A binder for this site on the CoA-binding domain-containing protein of Ruminiclostridium sufflavum has to meet several kinds of chemistry at once. Nonpolar side chains and loop backbone lie among lysines, arginines and a few acidic residues, so covering the greasy parts means finding partners or water for the polar groups nearby.

The target sequence: MSGEKLLEEEMLEKRVWAVVGANQDPEKFGNRIYNKLKARGYEVYPVNPMYESIDGDKCYKDLSSLPVLPDVIDMVVSPKRGKAFIDEAASLGIRYIWLQPGTHDGGILKQIDELELQGVQACVLVALR

The starting design, a helical minibinder of 82 residues: SEEDDEEEIIFEIHQFSDMLQFASDNKEFPDEIIRLLIAQAEKVKRLVKEHKPNPTIKRLLEIVLKYGEKFIEDIMMKEEEE

This is the structural model for those sequences.
């Protein structure tokens, strides 16, 4: 079992998740990922500064405003928008970053490494199928 | 704004192409992923038609769509053989 696969499995065992880029539009990955995690019994908080609610659930503008500290940050935003959230996660002591398709580039991966965070490049829609 | 619309279209392209790459690399094609790829391809076509992105973005999108639709067709033909 590869080290990244072990980390992926470790992260899936964590209970509290935040989905950064959660969305109201059911055709967007952010909506599907948010609902998939909820359907599998995770405690999931949607984070998106554009919305006050998503599917009837309160949506938060940032990680600092969450009522609990998440174990895992599920990134569903562009690399440009993700940089600030990764910095915020590190400042809050959050160590696990799950990078969905389209959310990573060399800069994001370097940032994760420099902040000594633990990241995977994977998709929960596949991992939790 | 027009800049926000273009950034969103670019992100949609990257999500689509990365998901195609991820699905291809993992050789895992559950029905949920196939449906998502089909919906994403249709959404990307609609965004190009409605927002008329600059020619460079439009060309990149057309290339990604062509590969993605062919990939989806190949997967669907394999499923019919079972």
């Amino acid at each position: 079992m590869s080290g990244e696969k072990l980390l992926e499995e470790e992260m899936l065992e964590k209970r509290v998740w935040a989905v950064v880029g959660a969305n109201q539009d059911p055709e967007k990955f952010g909506n599907r990922i948010y609902n998939k995690l909820k359907a599998r019994g995770y405690e999931v908080y949607p984070v998106n500064p554009m919305y006050e609610s998503i599917d009837g659930d309160k949506c938060y503008k940032d990680l600092s405003s969450l009522p609990v500290l998440p174990d895992v940050i599920d990134m569903v935003v562009s690399p440009k928008r993700g940089k600030a959230f990764i910095d915020e996660a590190a400042s809050l002591g959050i160590r696990y970053i799950w990078l969905q398709p389209g959310t990573h580039d060399g800069g994001i991966l370097k940032q994760i490494d420099e902040l000594e965070l633990q990241g995977v490049q994977a998709c929960v829609l596949v991992a939790l199928r | 704004s027009e800049e926000d619309d273009e950034e969103e279209i670019i992100f949609e392209i990257h999500q689509f192409s990365d998901m195609l790459q991820f699905a291809s690399d993992n050789k895992e094609f559950p029905d949920e992923i196939i449906r998502l790829l089909i919906a994403q391809a249709e959404k990307v076509k609609r965004l190009v038609k409605e927002h008329k992105p600059n020619p460079t973005i439009k060309r990149l999108l057309e290339i990604v769509l062509k590969y993605g639709e062919k990939f989806i067709e190949d997967i669907m033909m394999k499923e019919e053989e079972e």

All structures and effects on binding described here come from computational prediction, not from laboratory measurement. Each variant is built on the template, meaning the best design so far, and every mutation is in the binder.

## Variant 1: position 8

If the binder takes on p.Glu8Phe, its engagement with the target is predicted to be impaired. Glu8, in helix 1, forms a salt bridge with target Lys28. Phenylalanine cannot pair with that charge, which may explain the loss, though the variant has no reliable pose to inspect. The template keeps Glu8.

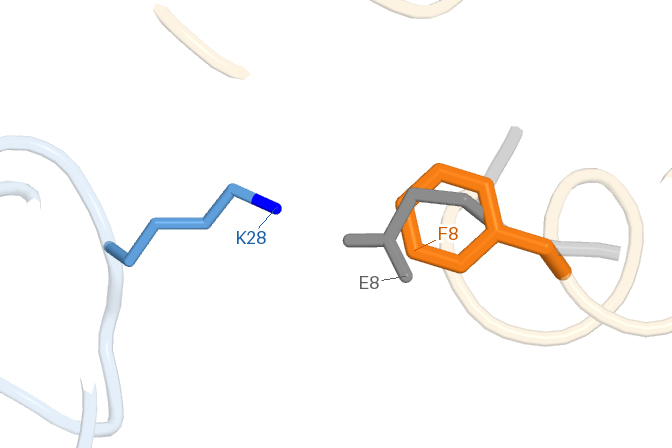
The p.Glu8Phe site beside target Lys28, with the old side chain gray, the new one orange and the target blue. Dashes in these pictures mark polar contacts in a single prediction; a bond that most other predictions lack is treated as absent in the text.

## Variant 2: position 11

With p.Phe11Trp, the modeled complex seems more loosely bound. Phe11, in helix 1, rests against target Val76, Val77, Ser78, Gly102 and Thr103, spanning two loops. Tryptophan keeps the contacts with the first loop but trades packing on the second for a hydrogen bond to the Gly102 backbone. The larger ring apparently fits less well, and Phe11 stays.

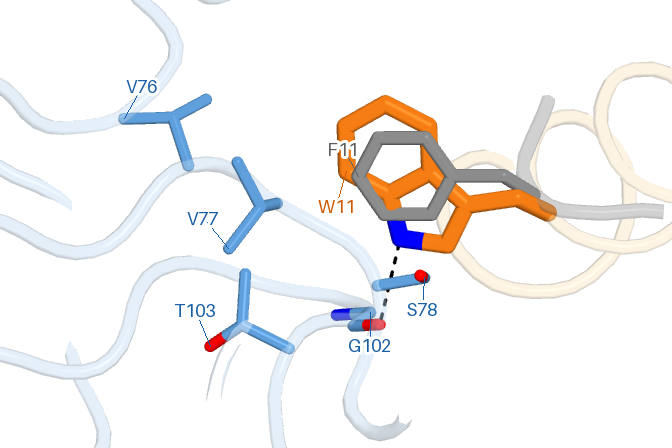
The p.Phe11Trp site with target Val76, Val77, Ser78, Gly102 and Thr103.

## Variant 3: position 11

Once p.Phe11Asp is introduced, the predicted interaction weakens greatly. No dependable pose emerges. Aspartate is probably too short to replace the ring's packing, and its charge is costly to withdraw from water. The template is unchanged.

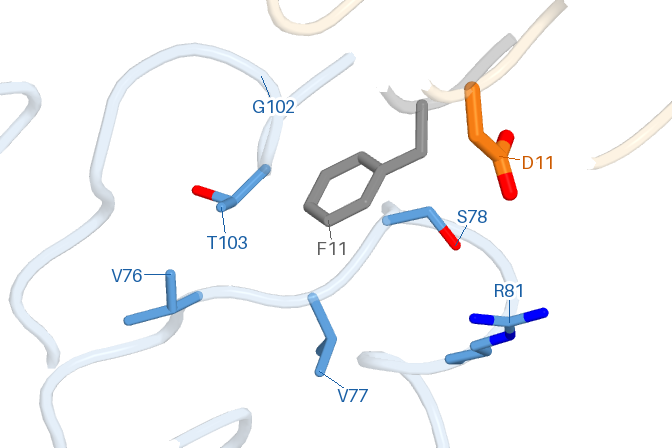
The p.Phe11Asp site with target Val76 to Ser78, Arg81, Gly102 and Thr103.

## Variant 4: positions 7 and 11

What is modeled here is p.Glu7Asp with p.Phe11Leu, and the pair appears to impair binding severely. In helix 1, shortening Glu7 may strain its salt bridge to target Lys80, while leucine lacks the broad face of Phe11. The pose is uncertain and the two effects cannot be separated. Neither mutation is kept.

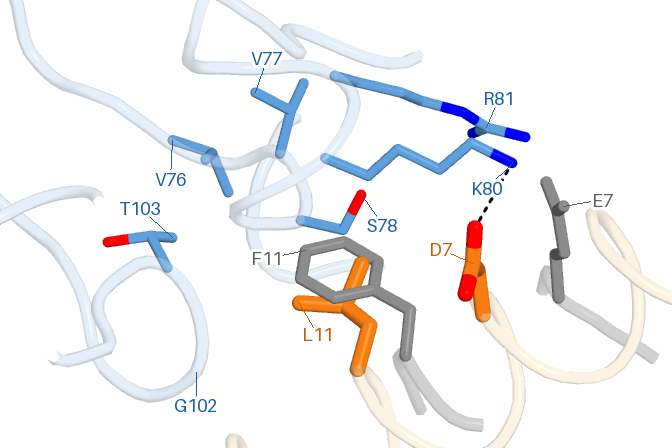
The p.Glu7Asp and p.Phe11Leu sites with target residues including Val77, Lys80 and Arg81.

## Variant 5: positions 7 and 30

Judged against the template, the variant with p.Glu7Leu and p.Pro30Gln has a predicted hold that is neither firmer nor looser. The binder adopts a different pose, in which Leu7 touches target Val77 and Gly102 instead of pairing with Lys80. In helix 2, Gln30 loses proline's contact with target Arg129. New nonpolar packing may offset these losses, but the template stays as it is.

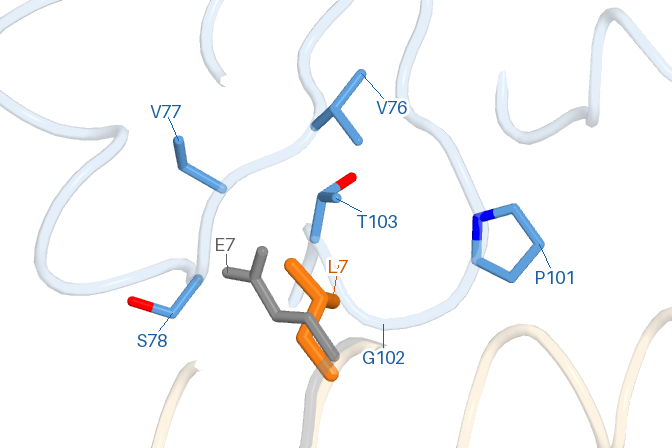
The p.Glu7Leu site near target Val77 and Gly102, with the old binder overlaid on the new pose.

## Variant 6: position 28

The binder with p.Glu28Asp roughly matches the template in predicted binding. This loop residue keeps its salt bridge with target Arg129 but no longer lies against it, suggesting that the extra methylene adds little. Glu28 is retained.

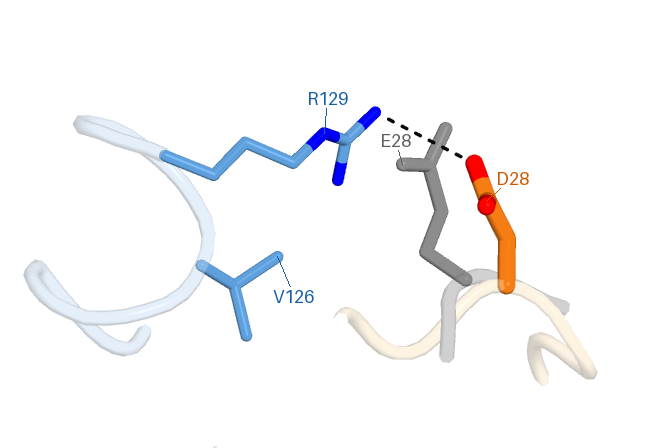
The p.Glu28Asp site with target Val126 and Arg129.

## Variant 7: positions 33 and 62

If the binder takes on p.Ile33Phe and p.Glu62Asn, its engagement is expected to be badly impaired. Ile33, in helix 2, sits against target Leu125 and Val126, whereas Glu62, in helix 3, has no lasting target contact. Crowding by the rigid ring is plausible, but there is no trustworthy pose, and Asn62 could contribute. Both mutations are dropped.

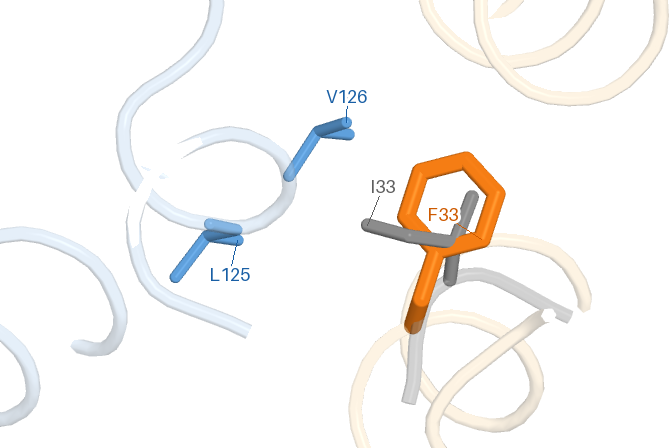
The p.Ile33Phe site with target Leu125 and Val126.

## Variant 8: positions 11 and 30

With p.Phe11Tyr and p.Pro30Gln, the computed complex seems more loosely bound. Tyr11 hydrogen-bonds to the backbone of target Val76 but loses Thr103, and Gln30 again leaves target Arg129. Elsewhere some packing is gained, but salt bridges to target Arg129 and Lys36 disappear. As with tryptophan, an added hydrogen bond brings no net benefit, although either mutation could be responsible here. The template stands.

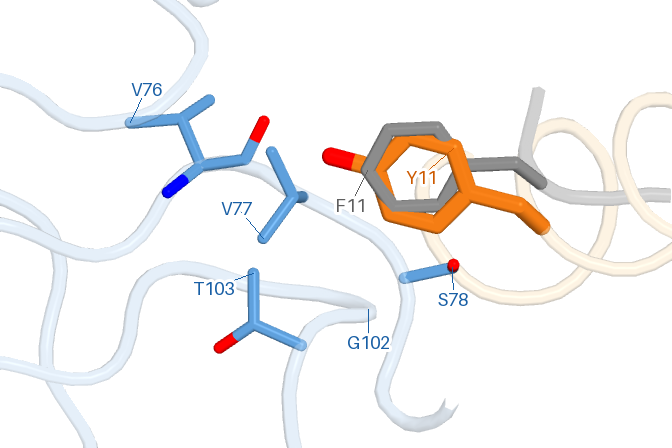
The p.Phe11Tyr site with target Val76, Val77, Ser78, Gly102 and Thr103.

## Variant 9: positions 12, 32 and 33

Once p.Glu12Gln, p.Glu32Tyr and p.Ile33Tyr are introduced, the modeled interaction weakens sharply. The first two remove charges that pair with target Lys28 and Lys36, respectively, and the third puts a ring where isoleucine meets target Leu125 and Val126. Lost attraction and added bulk may both matter, but the binder cannot be placed with confidence. None is carried forward.

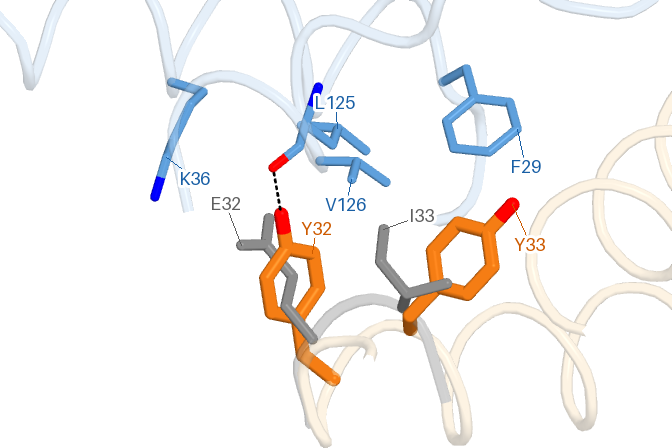
The p.Glu32Tyr and p.Ile33Tyr sites with target Phe29, Lys36, Leu125 and Val126.

## Variant 10: position 33

The mutation modeled in this case is p.Ile33Asp, and it appears to impair binding. Aspartate still touches target Leu125, loses Val126, and forms salt bridges with target Arg32 and Lys36. Those ion pairs seemingly fail to repay the cost of replacing a nonpolar side chain with a charge. Ile33 remains.

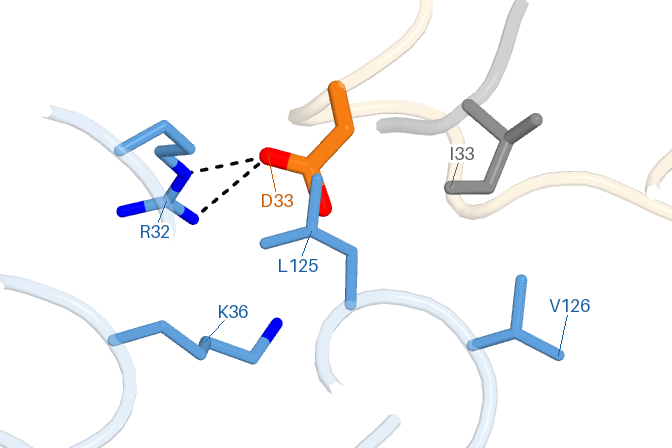
The p.Ile33Asp site with target Arg32, Lys36, Leu125 and Val126.

## Variant 11: positions 18, 28 and 36

Judged against the template, the variant with p.Asp18Phe, p.Glu28Asn and p.Leu36Glu has a far looser predicted hold. Asp18, in helix 1, hydrogen-bonds to the backbone of target Gly102, which a phenyl ring cannot do. Asn28 lacks the charge to pair with target Arg129, and Glu36 brings an acid to where leucine meets target Phe29 and Arg32. Any of these could hurt, and no reliable pose helps to choose. All are discarded.

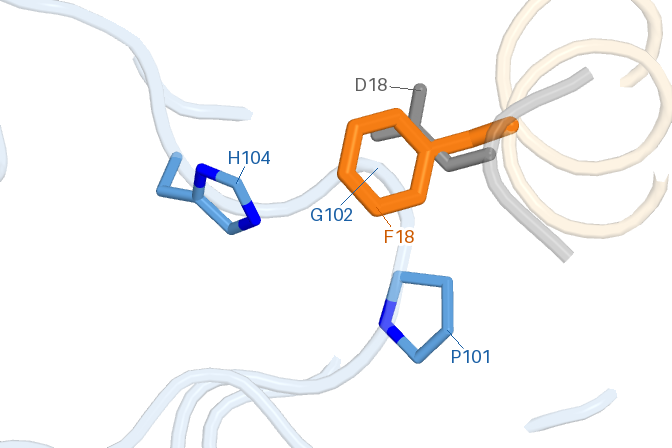
The p.Asp18Phe site with target Pro101, Gly102 and His104.

## Variant 12: positions 22 and 39

The binder with p.Phe22Met and p.Ala39Glu is predicted to outbind the template. In helix 2, Ala39 only grazes target Arg32, whereas glutamate has the reach and charge for a salt bridge. In helix 1, Met22 keeps target Cys123 but gives up Ala122 and Val126. Binder Asp18 gains a hydrogen bond to target His104, while a few other contacts lapse. The new ion pair is an attractive explanation, but neither mutation is tested alone. Both enter the template.

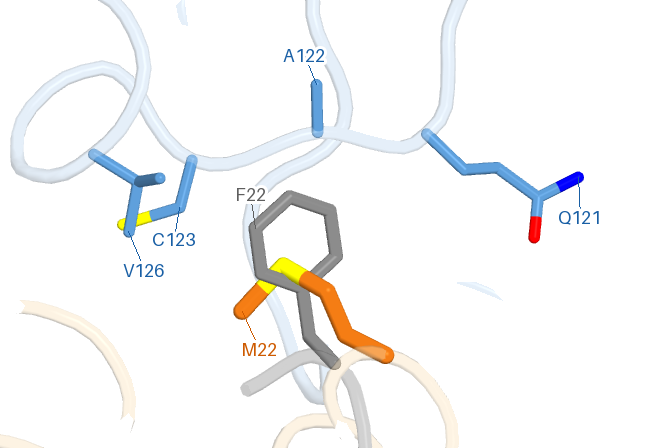
The p.Phe22Met site with target Gln121, Ala122, Cys123 and Val126.

## Variant 13: position 29

If the binder takes on p.Phe29Ala, its engagement is predicted to be enhanced. This binder loop position makes no persistent target contact before or after, so the contacts do not explain the gain. Ala29 joins the template.

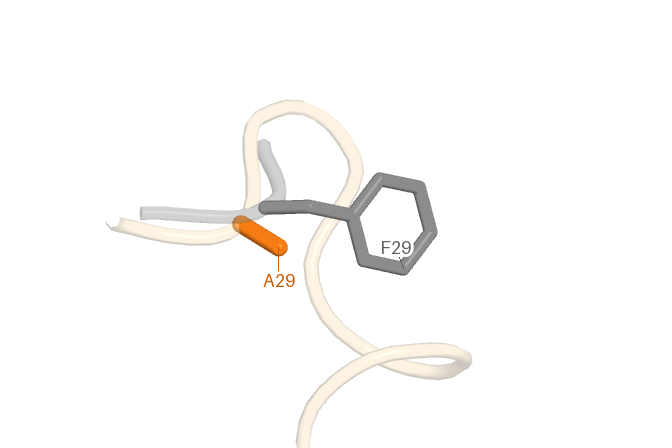
The p.Phe29Ala site, with no target residue near enough to draw.

## Variant 14: positions 12, 39 and 46

With p.Glu12Arg, p.Glu39Tyr and p.Arg46Lys, the predicted complex seems more loosely bound. Arg12 puts a positive charge beside target Lys28, where glutamate offers a negative one. Tyr39 exchanges the bridge to target Arg32 for packing and a hydrogen bond with target Glu27, and Lys46, also in helix 2, loses arginine's bridge to Glu27. Poorer charge matching overall is the likely cause. The template is kept.

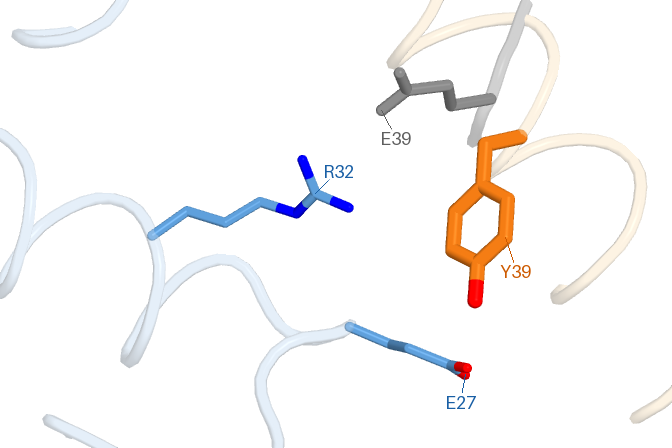
The p.Glu39Tyr site with target Glu27 and Arg32.

## Variant 15: position 43

Once p.Lys43Phe is introduced, the computed interaction strengthens. Lys43, in helix 2, hydrogen-bonds to the backbone of target Glu27. Phenylalanine instead lies against target Glu27 and Lys28, a reminder that charged residues also offer hydrocarbon surface. Farther away, binder Met19 gains target Cys123 and Val126, and Met22 gains Ala122. This packing seems to outweigh the lost polar bonds from binder Glu12 and Asp18. Phe43 is carried forward.

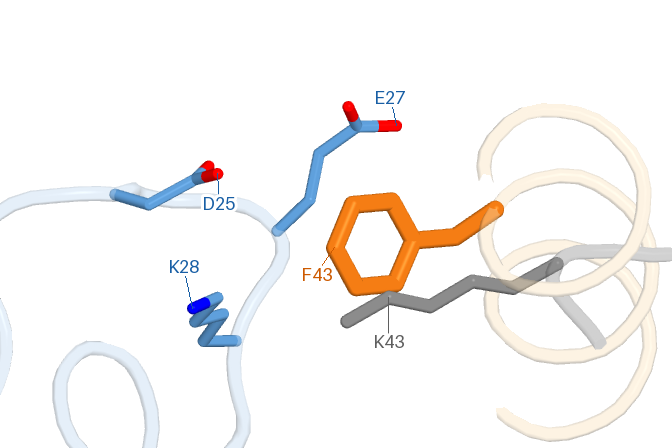
The p.Lys43Phe site with target Asp25, Glu27 and Lys28.

## Variant 16: position 43

What is modeled next is p.Phe43Leu, and it appears to impair binding. Leucine touches the same target residues, but the packing just gained by binder Met19 and Met22 disappears. Binder Arg35 also nears the like charge of target Arg32, although Arg46 gains a bridge to target Asp25. Being nonpolar is apparently not enough here, and the ring may help seat the binder. Phe43 stays.

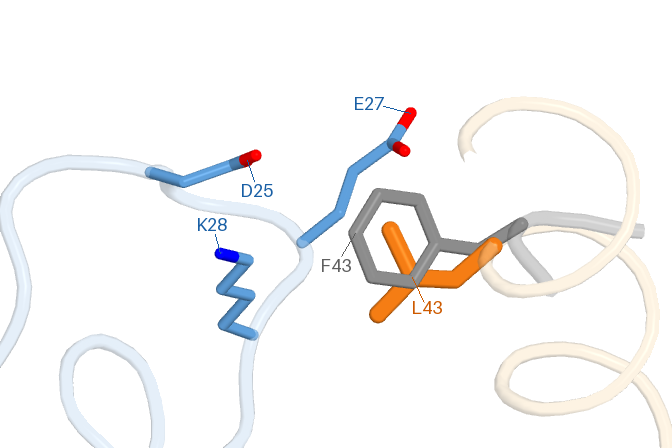
The p.Phe43Leu site with target Asp25, Glu27 and Lys28.

## Variant 17: positions 12, 19 and 23

Judged against the template, the variant with p.Glu12Ser, p.Met19Leu and p.Ala23Gly has a firmer predicted hold. All lie in helix 1. Ser12 lets go of target Lys28, Leu19 keeps only target Pro101, and position 23 still has no regular partner. These local losses do not explain the gain. A shift elsewhere might, since binder Glu28 now pairs with target Lys5, and binder Ala29 and Glu32 settle against target Arg129. The mutations are adopted together, with no way to credit any one.

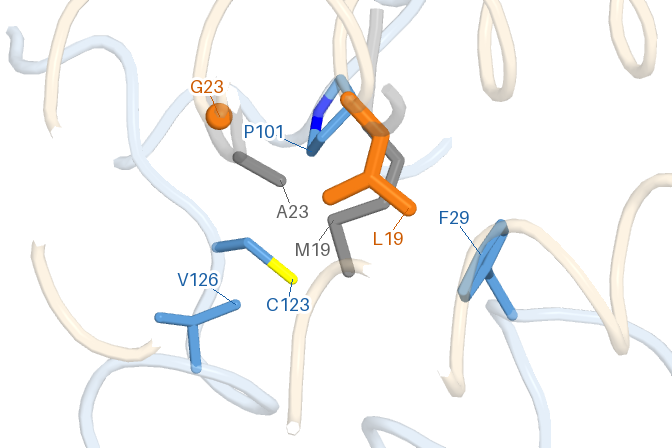
The p.Met19Leu and p.Ala23Gly sites with target Phe29, Pro101, Cys123 and Val126.

## The resulting design

Variant 17 is the best overall, with far better predicted binding than the start. It carries p.Glu12Ser, p.Met19Leu, p.Phe22Met, p.Ala23Gly, p.Phe29Ala, p.Ala39Glu and p.Lys43Phe.

Its sequence: SEEDDEEEIIFSIHQFSDLLQMGSDNKEAPDEIIRLLIEQAEFVKRLVKEHKPNPTIKRLLEIVLKYGEKFIEDIMMKEEEE

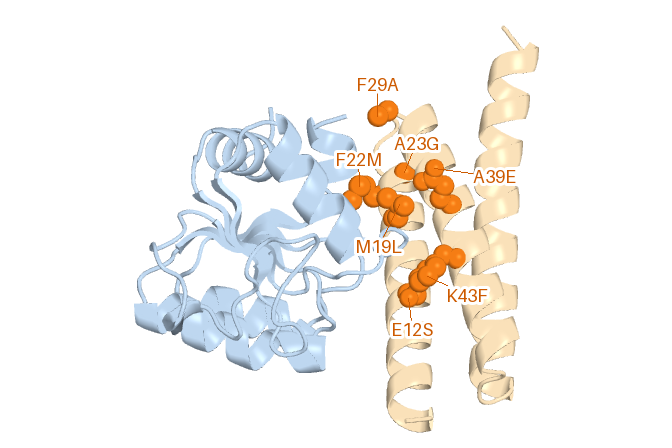
The whole final complex, with the target pale blue, the binder pale orange and the side chains changed from the start as orange spheres.

## What this target wants

In binder helix 1, the predictions favor phenylalanine at position 11, spanning the target loops around Val77 and Gly102. The best design supports it with Asp18 bonded to the target backbone, Gln15 and Leu19 on target Pro101, and Met22 on the nonpolar patch around target Cys123. In helix 2, they favor phenylalanine over lysine or leucine at position 43.

Around this packing, the favored design matches charges: binder Glu7 with target Lys80 and Arg81, Glu8 with target Lys28, Glu28 with target Lys5, Glu39 with target Arg32, and Arg46 with target Glu27. Not every ion pair is needed, since binder position 12 ends as serine, and in the binder loop alanine is preferred to phenylalanine at 29.

The predictions argue against replacing binder Phe11, swapping Glu8 for a ring, or putting an acid at 33. On the less direct evidence of combined mutations, they also disfavor aromatics at 33 and a positive charge facing target Lys28. A new hydrogen bond or salt bridge is best weighed against the packing it displaces.